Mutations in an antibody Fv against a putative quinol monooxygenase

The target was a putative quinol monooxygenase from Alteromonadaceae.

Target sequence: GRSDAFTRGGFAIMPHATAPLSLMLYVVEKEVSLKKIILSGYIDVPNDQIKLVKSALPKHIELTQQENGCLTFKVTQRTNEPNIFDVYEEFVDKEAFEKHQKRVSNSDWGIASKNALRHYVITEV

Starting Fv, numbered sequentially along each chain: VH: QVQLQQSDAELVKPGASVKISCKASGYISKRDILHWAKQKPEQGLEWIGYINPNTGRTKYNEKFKGKATLTADKSSSTAYMQLNSLTSEDSAVYFCKRDHFEHWGQGTTLTVSS VL: DIQMTQSPASLSVSVGETVTITCRASENIYANLAWYQQKQGKSPQLLVYAVDNLKDGVPSRFSGSGSGTQYSLKINSLQSEDFGSYYCQHMWYVPRTFGGGTRLEIK

Here is the predicted structure of the unmutated complex.
């Protein structure tokens, strides 16, 4: 019953919903460390690929902003350095960020930008 | 061409502090992130942290929090790493590098000798 | 933190041989891996970025491969100027840890 589910670690994989809601929320909070992921910097796109990368960008932004767990997503081409795209991304946790990265790797953006030089860092906060 | 010029080798006593500089020259991107690494003799490389010279934003390897402080002076295109409370374990060559094209500075040898 | 396990730690080989150095990441780094060469007394220099992209000026006898957690640097037809130390580094979540290094000695 309630005591054996609670006393055995009290995690959300308990086989039955015998724990009170406040305890279940407490257990989830203690078992899941949700740290945001921030990607910040820029990419440097080869001159002969700028047109392709730029054309793929609007859909890339649209698809990313629709993803669950995307908190902020900004990609901006510089006016005076057209090969440089400033990038700022925030995701709710690693799971959301890595799901995004998997989708991107096979996307039009991912293919168009695969040779871009990456000047960004990825941090947990 | 971009070059990163680091300050000269330092010989210091335990307990002291030292400030290593890394000056960027050539056609410098104002947005380059600078990373720092440590290499002890006969050992590998350790990542210390980075600084964005434009914003001042830093992030450190937990191992170096409290030991290293990264700063930058935009007007001189110079980044700095201060190492505090030096011990013999801090004797190493310290490198700065650009995040991407991996232009590394020439290294600064720090010797902490009692 | 992501740990990089690099092997072998050292290797003694003859000119003309083919060498493979490996790095294993403790978790998926999604092809965010670089390789460096370091000559004694000098700074490391980039050879390969993003797994398999040779930096301009790096001889084509160098090649990188891998995905997920497993990555390799291959040197075909070793030349005398290839001796030194080699390091991998992941470019994923900070801290950007390095492999332990491989000292390549020419016999």
């Amino acid at each position: 019953g309630r005591s054996d589910a609670f006393t055995r670690g009290g995690f959300a994989i308990m086989p039955h919903a015998t724990a009170p809601l406040s305890l279940m929320l407490y257990v989830v909070e203690k078992e899941v460390s949700l740290k945001k992921i921030i990607l910040s910097g820029y990419i440097d796109v080869p001159n002969d690929q700028i047109k392709l990368v730029k054309s793929a960008l609007p859909k890339h932004i649209e698809l990313t902003q629709q993803e669950n767990g995307c908190l902020t997503f900004k990609v901006t081409q510089r006016t005076n350095e057209p090969n440089i795209f400033d990038v700022y991304e925030e995701f709710v946790d690693k799971e959301a960020f890595e799901k995004h990265q998997k989708r991107v790797s096979n996307s039009d953006w991912g293919i168009a930008s695969k040779n871009a030089l990456r000047h960004y860092v990825i941090t947990e906060v | 061409q971009v070059q990163l010029q680091q300050s000269d080798a330092e010989l210091v006593k335990p307990g002291a502090s030292v400030k290593i500089s890394c000056k960027a020259s050539g056609y410098i991107s104002k947005r380059d992130i600078l990373h720092w690494a440590k290499q002890k003799p006969e050992q590998g490389l350790e990542w210390i942290g980075y600084i964005n010279p434009n914003t001042g934003r830093t992030k450190y390897n937990e191992k170096f929090k409290g030991k290293a402080t990264l700063t930058a002076d935009k007007s001189s295109s110079t980044a700095y790493m201060q190492l505090n409370s030096l011990t013999s374990e801090d004797s190493a060559v310290y490198f700065c590098k650009r995040d991407h094209f991996e232009h590394w500075g020439q290294g600064t040898t720090l010797t902490v000798s009692s | 933190d992501i740990q990089m396990t690099q092997s072998p730690a050292s290797l003694s080989v003859s000119v003309g041989e083919t060498v493979t150095i490996t790095c294993r990441a403790s978790e998926n780094i999604y092809a965010n891996l670089a390789w460096y060469q370091q000559k004694q007394g000098k700074s490391p220099q980039l050879l390969v970025y993003a797994v398999d992209n040779l930096k301009d000026g790096v001889p084509s006898r160098f090649s990188g491969s891998g995905s997920g957690t497993q990555y390799s640097l291959k040197i075909n037809s070793l030349q005398s100027e290839d001796f030194g130390s080699y390091y991998c580094q992941h470019m994923w979540y900070v801290p950007r840890t390095f492999g332990g290094g491989t000292r390549l000695e020419i016999k």

All structures and effects on binding were computed, and none was tested experimentally.

1. The first variant put leucine in place of heavy-chain Phe101, which lay against target Leu117 and His119, and tyrosine in place of light-chain Trp92, which touched target Phe97, Gln101 and Ile122. Adding the pair was predicted to tighten binding, and it became the running best. Tyr92 kept those contacts and added a hydrogen bond to target Glu98, while Leu101 made no lasting contact. The new bond may have outweighed the lost packing.

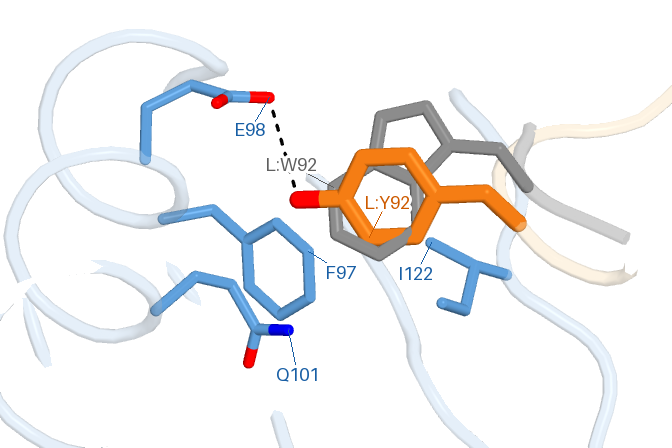
Tyrosine (orange) in place of light-chain Trp92 (gray), with target Phe97, Glu98, Gln101 and Ile122 (blue). The close-ups each come from a single predicted structure, whose polar contacts are dashed; the description keeps to bonds found in a majority of the models.

2. Asparagine, leucine and serine went in place of light-chain Tyr92, Tyr93 and Val94, a CDR-L3 stretch that covered target Phe97 and Ile122 and hydrogen-bonded to Glu98. The prediction placed this variant far below the running best. It could not be positioned reliably on the target, perhaps because smaller side chains left the hydrophobic patch poorly covered.

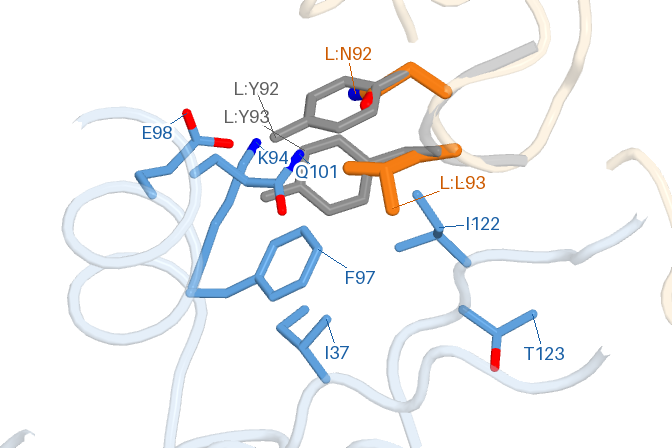
Asparagine and leucine in place of light-chain Tyr92 and Tyr93, overlaid on the earlier pose near target Phe97, Glu98 and Ile122.

3. Valine went in place of heavy-chain Lys59, which touched target Thr123 and bonded to the Glu124 backbone, and asparagine in place of light-chain Tyr30, which rested on target Gln101 and Lys102. In a word, the prediction was worse. Val59 retained only Thr123, and Asn30 traded its packing for a hydrogen bond to target Glu98, apparently too little compensation.

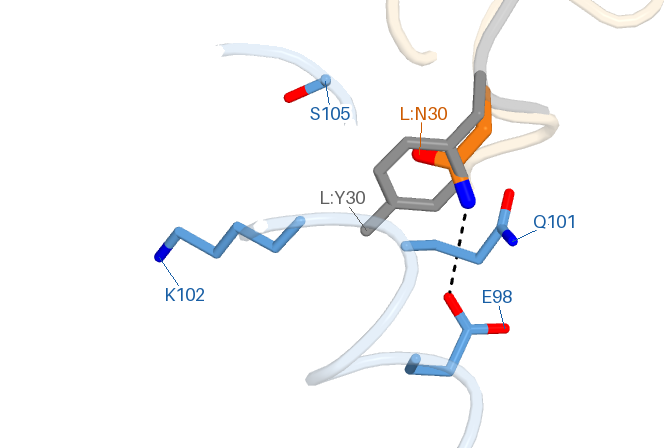
Asparagine in place of light-chain Tyr30, with target Glu98, Gln101 and Lys102.

4. Glutamine went in place of light-chain Glu27, salt-bridged to target Lys94, and tryptophan in place of light-chain Tyr93, which contacted target Ile37, Lys94, Phe97, Glu98 and Ile122. Predicted affinity turned out lower. The salt bridge disappeared, and Trp93 lost Ile37 and Glu98. Either the missing charge or the bulkier ring could have been responsible.

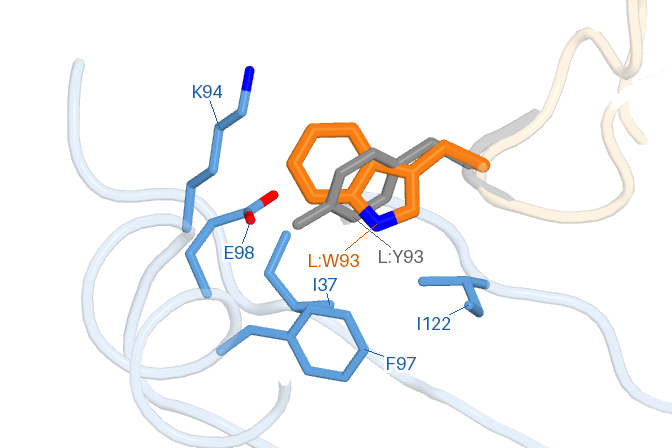
Tryptophan in place of light-chain Tyr93, with target Ile37, Lys94, Phe97 and Glu98.

5. Phenylalanine went in place of light-chain Tyr93, hydrogen-bonded to target Glu98, and tryptophan in place of light-chain Arg96, bonded to the target's Tyr120 backbone. Together they were expected to tighten binding, and both were carried forward. Both bonds went, but Phe93 now also reached target Thr123 and Glu124, and Trp96 lay against Val121. Nonpolar packing seemed to suit this target strand.

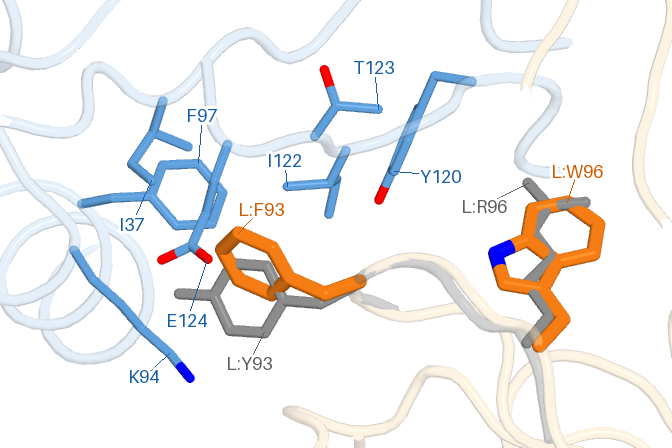
Phenylalanine and tryptophan in place of light-chain Tyr93 and Arg96, with target Phe97, Tyr120, Ile122 and Thr123.

6. Glutamine went in place of light-chain Tyr30, which lay along target Glu98, Gln101 and Lys102, and aspartate in place of light-chain Ala31, which grazed target Arg118. Modelling put the pair far below the running best. Gln30 only brushed Glu98, and Asp31 formed no salt bridge with Arg118. Losing the ring against the target helix was a plausible cause.

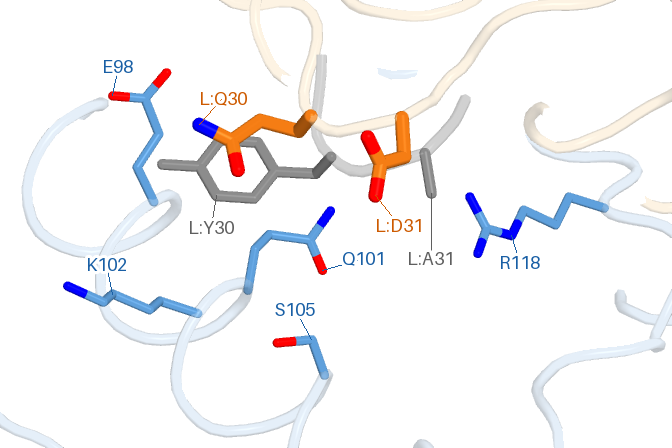
Glutamine and aspartate in place of light-chain Tyr30 and Ala31, with target Glu98, Gln101, Lys102 and Arg118.

7. Glutamine went in place of heavy-chain Arg31, salt-bridged to target Asp86, with arginine and histidine in place of light-chain Tyr30 and Tyr92, which both contacted target Glu98. The predicted verdict was far worse. No dependable binding arrangement emerged, so contacts could not explain it, although both tyrosines had helped cover the target helix.

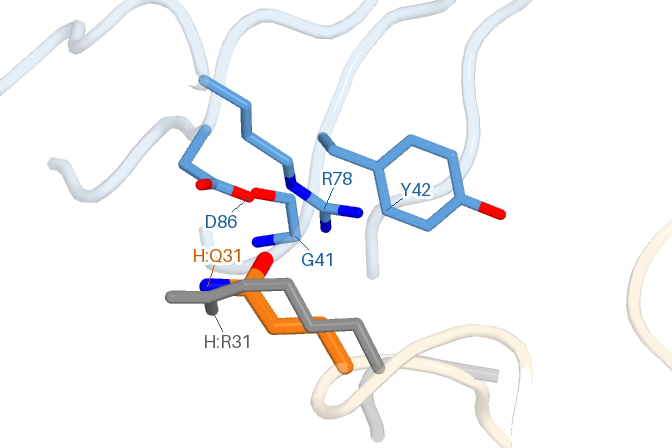
Glutamine in place of heavy-chain Arg31, with target Tyr42, Arg78 and Asp86.

8. Glutamate went in place of heavy-chain Arg31, which sat by target Asp86 and Arg78. Asparagine and valine went in place of light-chain Asp52 and Asn53, which met target Lys114 and Asn115 respectively. Computed affinity came out lower. Glu31 paired with Arg78 instead of Asp86, Asn52 lost the Lys114 salt bridge, and Val53 still touched Asn115. Relieving the repulsion from Arg78 apparently did not repay the losses.

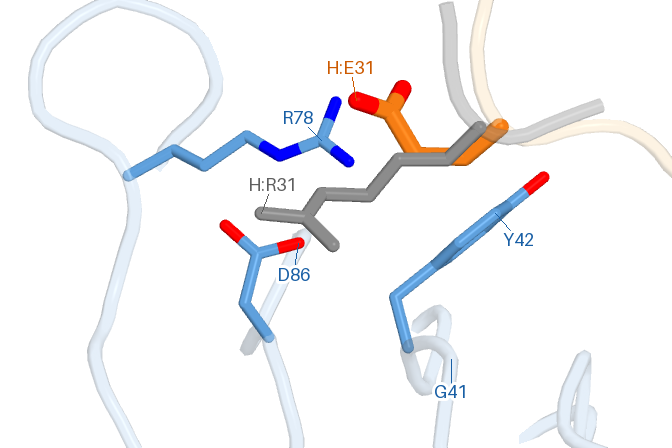
Glutamate in place of heavy-chain Arg31, with target Tyr42, Arg78 and Asp86.

9. Tryptophan went in place of light-chain Tyr30, on the target helix, and leucine in place of light-chain Val94, whose backbone bonded to that of target Ile122. Adding them was predicted to strengthen binding, giving a new running best. Trp30 covered the same helix residues, while Leu94 kept the bond and gained target Val121 and Thr123. The larger side chains probably buried more surface.

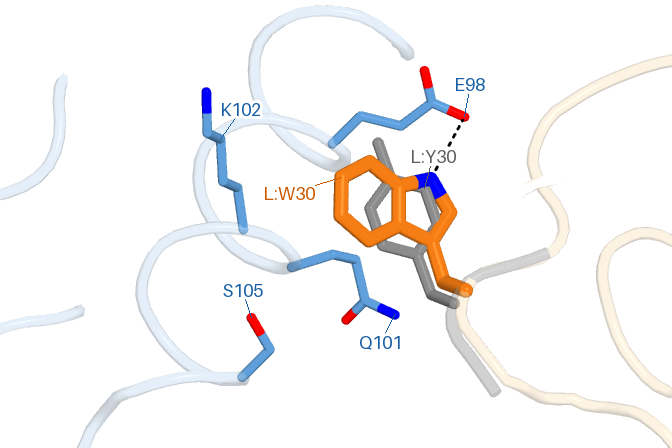
Tryptophan in place of light-chain Tyr30, with target Glu98, Gln101 and Lys102.

10. Asparagine went in place of heavy-chain Asp99, which grazed target His119. Arginine went in place of light-chain Asn32, bonded to target Arg118, and leucine in place of light-chain Asn53, against target Asn115. The prediction was about level with the running best, which stayed. Asn99 settled against His119, and Arg32 exchanged Arg118 for target Gln101 and Ile122, but Leu53 made only glancing contact. Gains and losses may have cancelled.

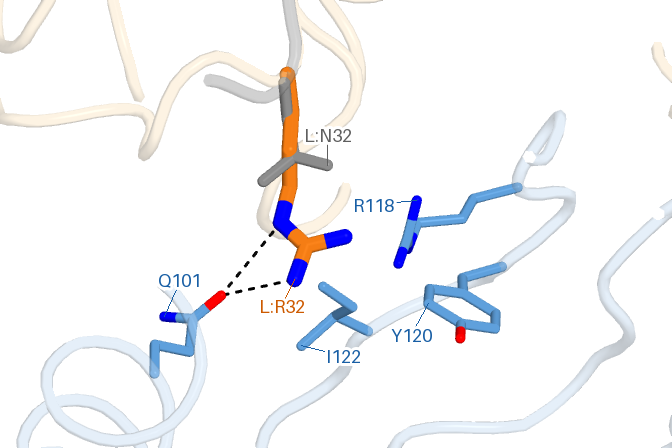
Arginine in place of light-chain Asn32, with target Gln101, Arg118 and Ile122.

11. Tryptophan went in place of heavy-chain Arg31, which touched target Tyr42 and Asp86, and threonine in place of light-chain Trp30, on the target helix. The modelled result, in a word, was worse. Trp31 touched Asp86 without a salt bridge, and Thr30 held no stable contact, again suggesting that the helix favored a broad ring.

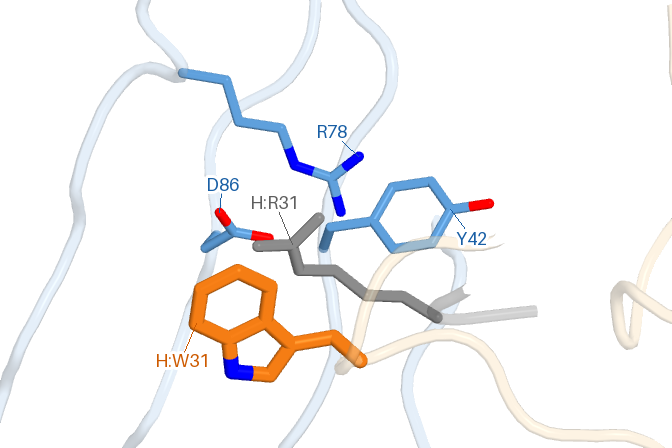
Tryptophan in place of heavy-chain Arg31, with target Tyr42, Arg78 and Asp86.

12. Tyrosine returned in place of light-chain Trp30, on the target helix, and glutamate went in place of light-chain Asp52, paired with target Lys114. Predicted affinity was essentially unchanged, and neither was kept. Tyr30 preserved the packing and added a backbone bond to target Arg118, while Glu52 preserved the salt bridge. Either ring seemed adequate, hinting that light-chain Leu94 had mattered in variant 9.

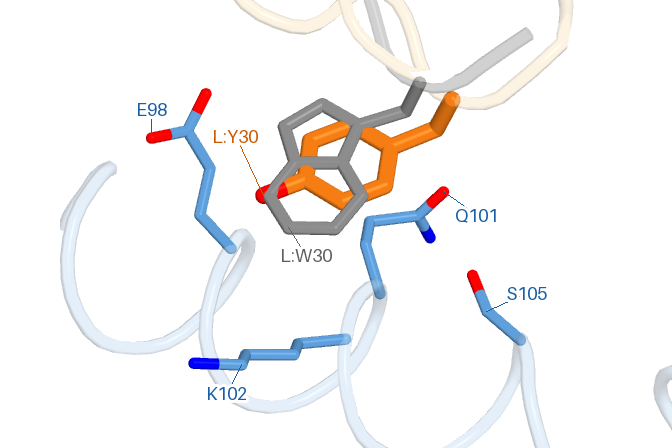
Tyrosine in place of light-chain Trp30, with target Glu98, Gln101 and Lys102.

13. Tyrosine went in place of light-chain Phe93, whose contacts included target Thr123 and Glu124, and isoleucine in place of light-chain Leu94, against target Val121 and Thr123. These mutations were expected to weaken binding. Tyr93 regained its bond to target Glu98 but left Thr123 and Glu124, and Ile94 lost Val121. Strand packing may have counted for more than that bond, though contacts also shifted elsewhere.

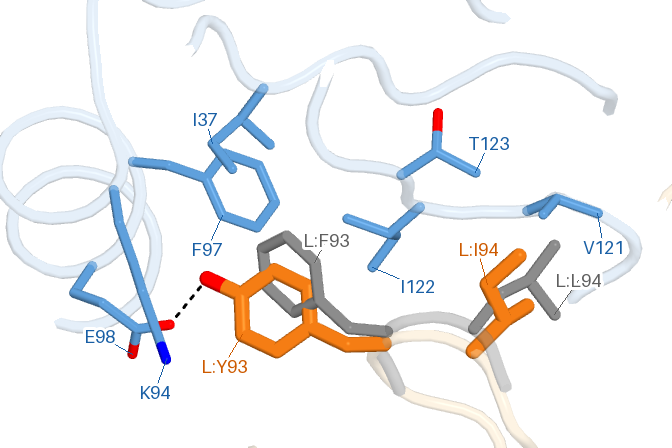
Tyrosine and isoleucine in place of light-chain Phe93 and Leu94, with target Glu98, Val121, Ile122 and Thr123.

14. Threonine went in place of light-chain Glu27, paired with target Lys94, and isoleucine in place of light-chain Tyr92, which contacted target Phe97, Glu98 and Ile122. The computation placed this variant far below the running best. Thr27 lost the salt bridge, and Ile92 only skimmed Phe97 and Ile122, with no bond to Glu98. Light-chain Phe93 also lost contacts, suggesting a wider loosening of the loop.

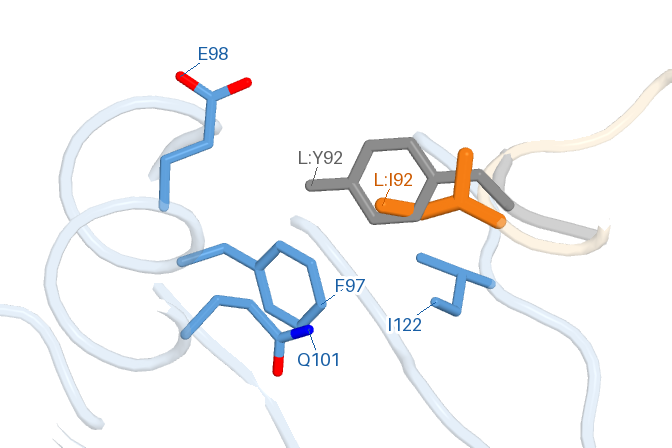
Isoleucine in place of light-chain Tyr92, with target Phe97, Glu98 and Ile122.

15. Asparagine went in place of heavy-chain His100, which touched target Arg118 and bonded to its backbone, and glutamate in place of light-chain Asn53, against target Asn115. The predicted effect was roughly neutral, and neither was retained. Asn100 shifted to target His119, and Glu53 added a salt bridge to Lys114. That target lysine already had a partner, so another perhaps added little.

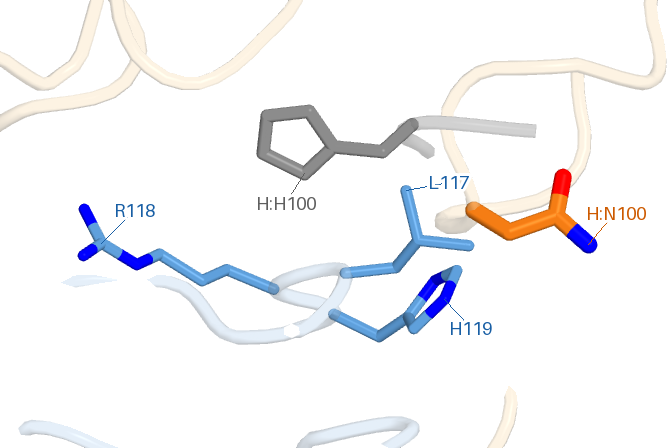
Asparagine in place of heavy-chain His100, with target Leu117, Arg118 and His119.

16. Lysine went in place of heavy-chain Arg31, paired with target Asp86, and proline in place of heavy-chain His100, against target Arg118. Computed affinity stayed about the same, so the running best stood. Lys31 touched Asp86 without a salt bridge, while Pro100 and its loop neighbors gained contacts with target His119 and Leu117, possibly offsetting the losses.

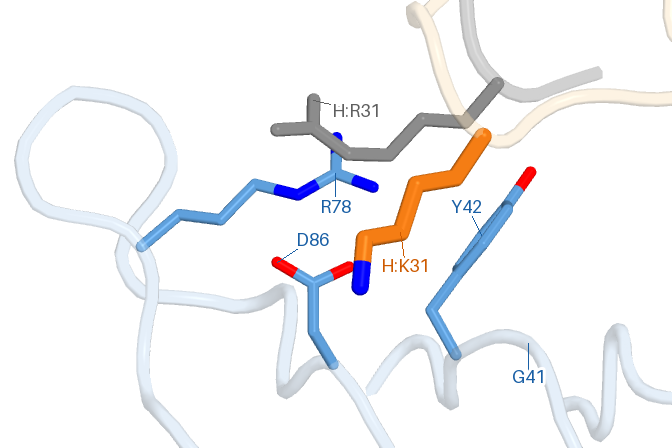
Lysine in place of heavy-chain Arg31, with target Tyr42, Arg78 and Asp86.

17. Tyrosine went in place of heavy-chain Asp32, bonded to target Tyr42. Serine went in place of heavy-chain His100 and lysine in place of light-chain Asn32, both previously bonded to target Arg118. Adding these was predicted to tighten binding, and they were kept. Tyr32 only grazed Tyr42, but Ser100 hydrogen-bonded to target His119 and the Tyr120 backbone. Lys32 bonded to target Gln101 and Tyr120 and touched Ile122. Heavy-chain Tyr27 and Ser29 also gained bonds to target Glu81 and Arg78. This wider polar network probably helped, though no mutation was isolated.

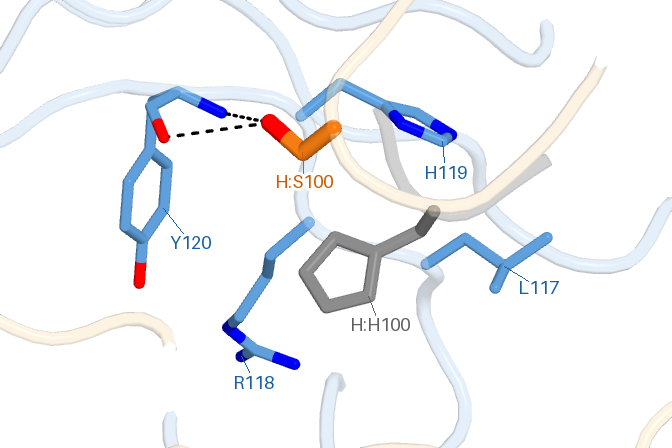
Serine in place of heavy-chain His100, with target Arg118, His119 and Tyr120.

Variant 17 was the overall best, predicted to bind far better than the start, with a confidently modelled interface. It carried heavy-chain Tyr32, Ser100 and Leu101, and light-chain Trp30, Lys32, Tyr92, Phe93, Leu94 and Trp96.

Final Fv: VH: QVQLQQSDAELVKPGASVKISCKASGYISKRYILHWAKQKPEQGLEWIGYINPNTGRTKYNEKFKGKATLTADKSSSTAYMQLNSLTSEDSAVYFCKRDSLEHWGQGTTLTVSS VL: DIQMTQSPASLSVSVGETVTITCRASENIWAKLAWYQQKQGKSPQLLVYAVDNLKDGVPSRFSGSGSGTQYSLKINSLQSEDFGSYYCQHMYFLPWTFGGGTRLEIK

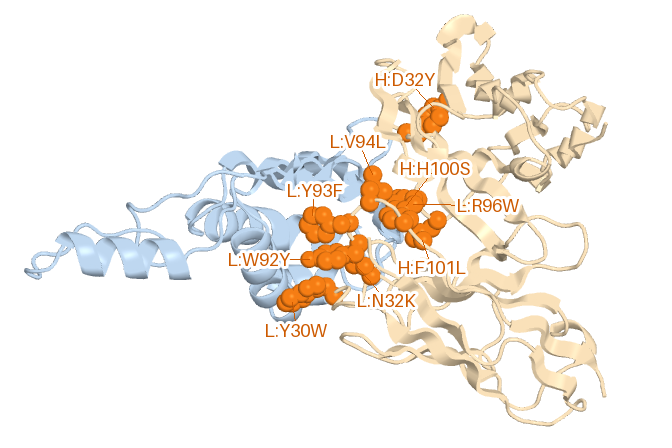
The final complex, with the target pale blue, the binder pale orange and side chains that differ from the start as orange spheres.

The predictions favored a light chain that covered the target's helix from Lys94 to Lys102 and its strand from Tyr120 to Glu124. Because mutations came in groups, each preference was an inference. On the light chain, these were tyrosine or tryptophan at 30, tyrosine at 92 to combine packing with a bond to target Glu98, and hydrophobic Phe93, Leu94 and Trp96 along the strand. Acidic residues at light-chain 27 and 52 suited target Lys94 and Lys114, and light-chain Lys32 linked helix and strand.

On the heavy chain, the predictions favored arginine or lysine at 31, near target Asp86, and tolerated several residues at 100, with serine in the best design. They went against variants that removed those acidic or basic charges, put tryptophan at light-chain 93, or replaced the large rings at light-chain 30, 92 or 93 with smaller or nonaromatic side chains.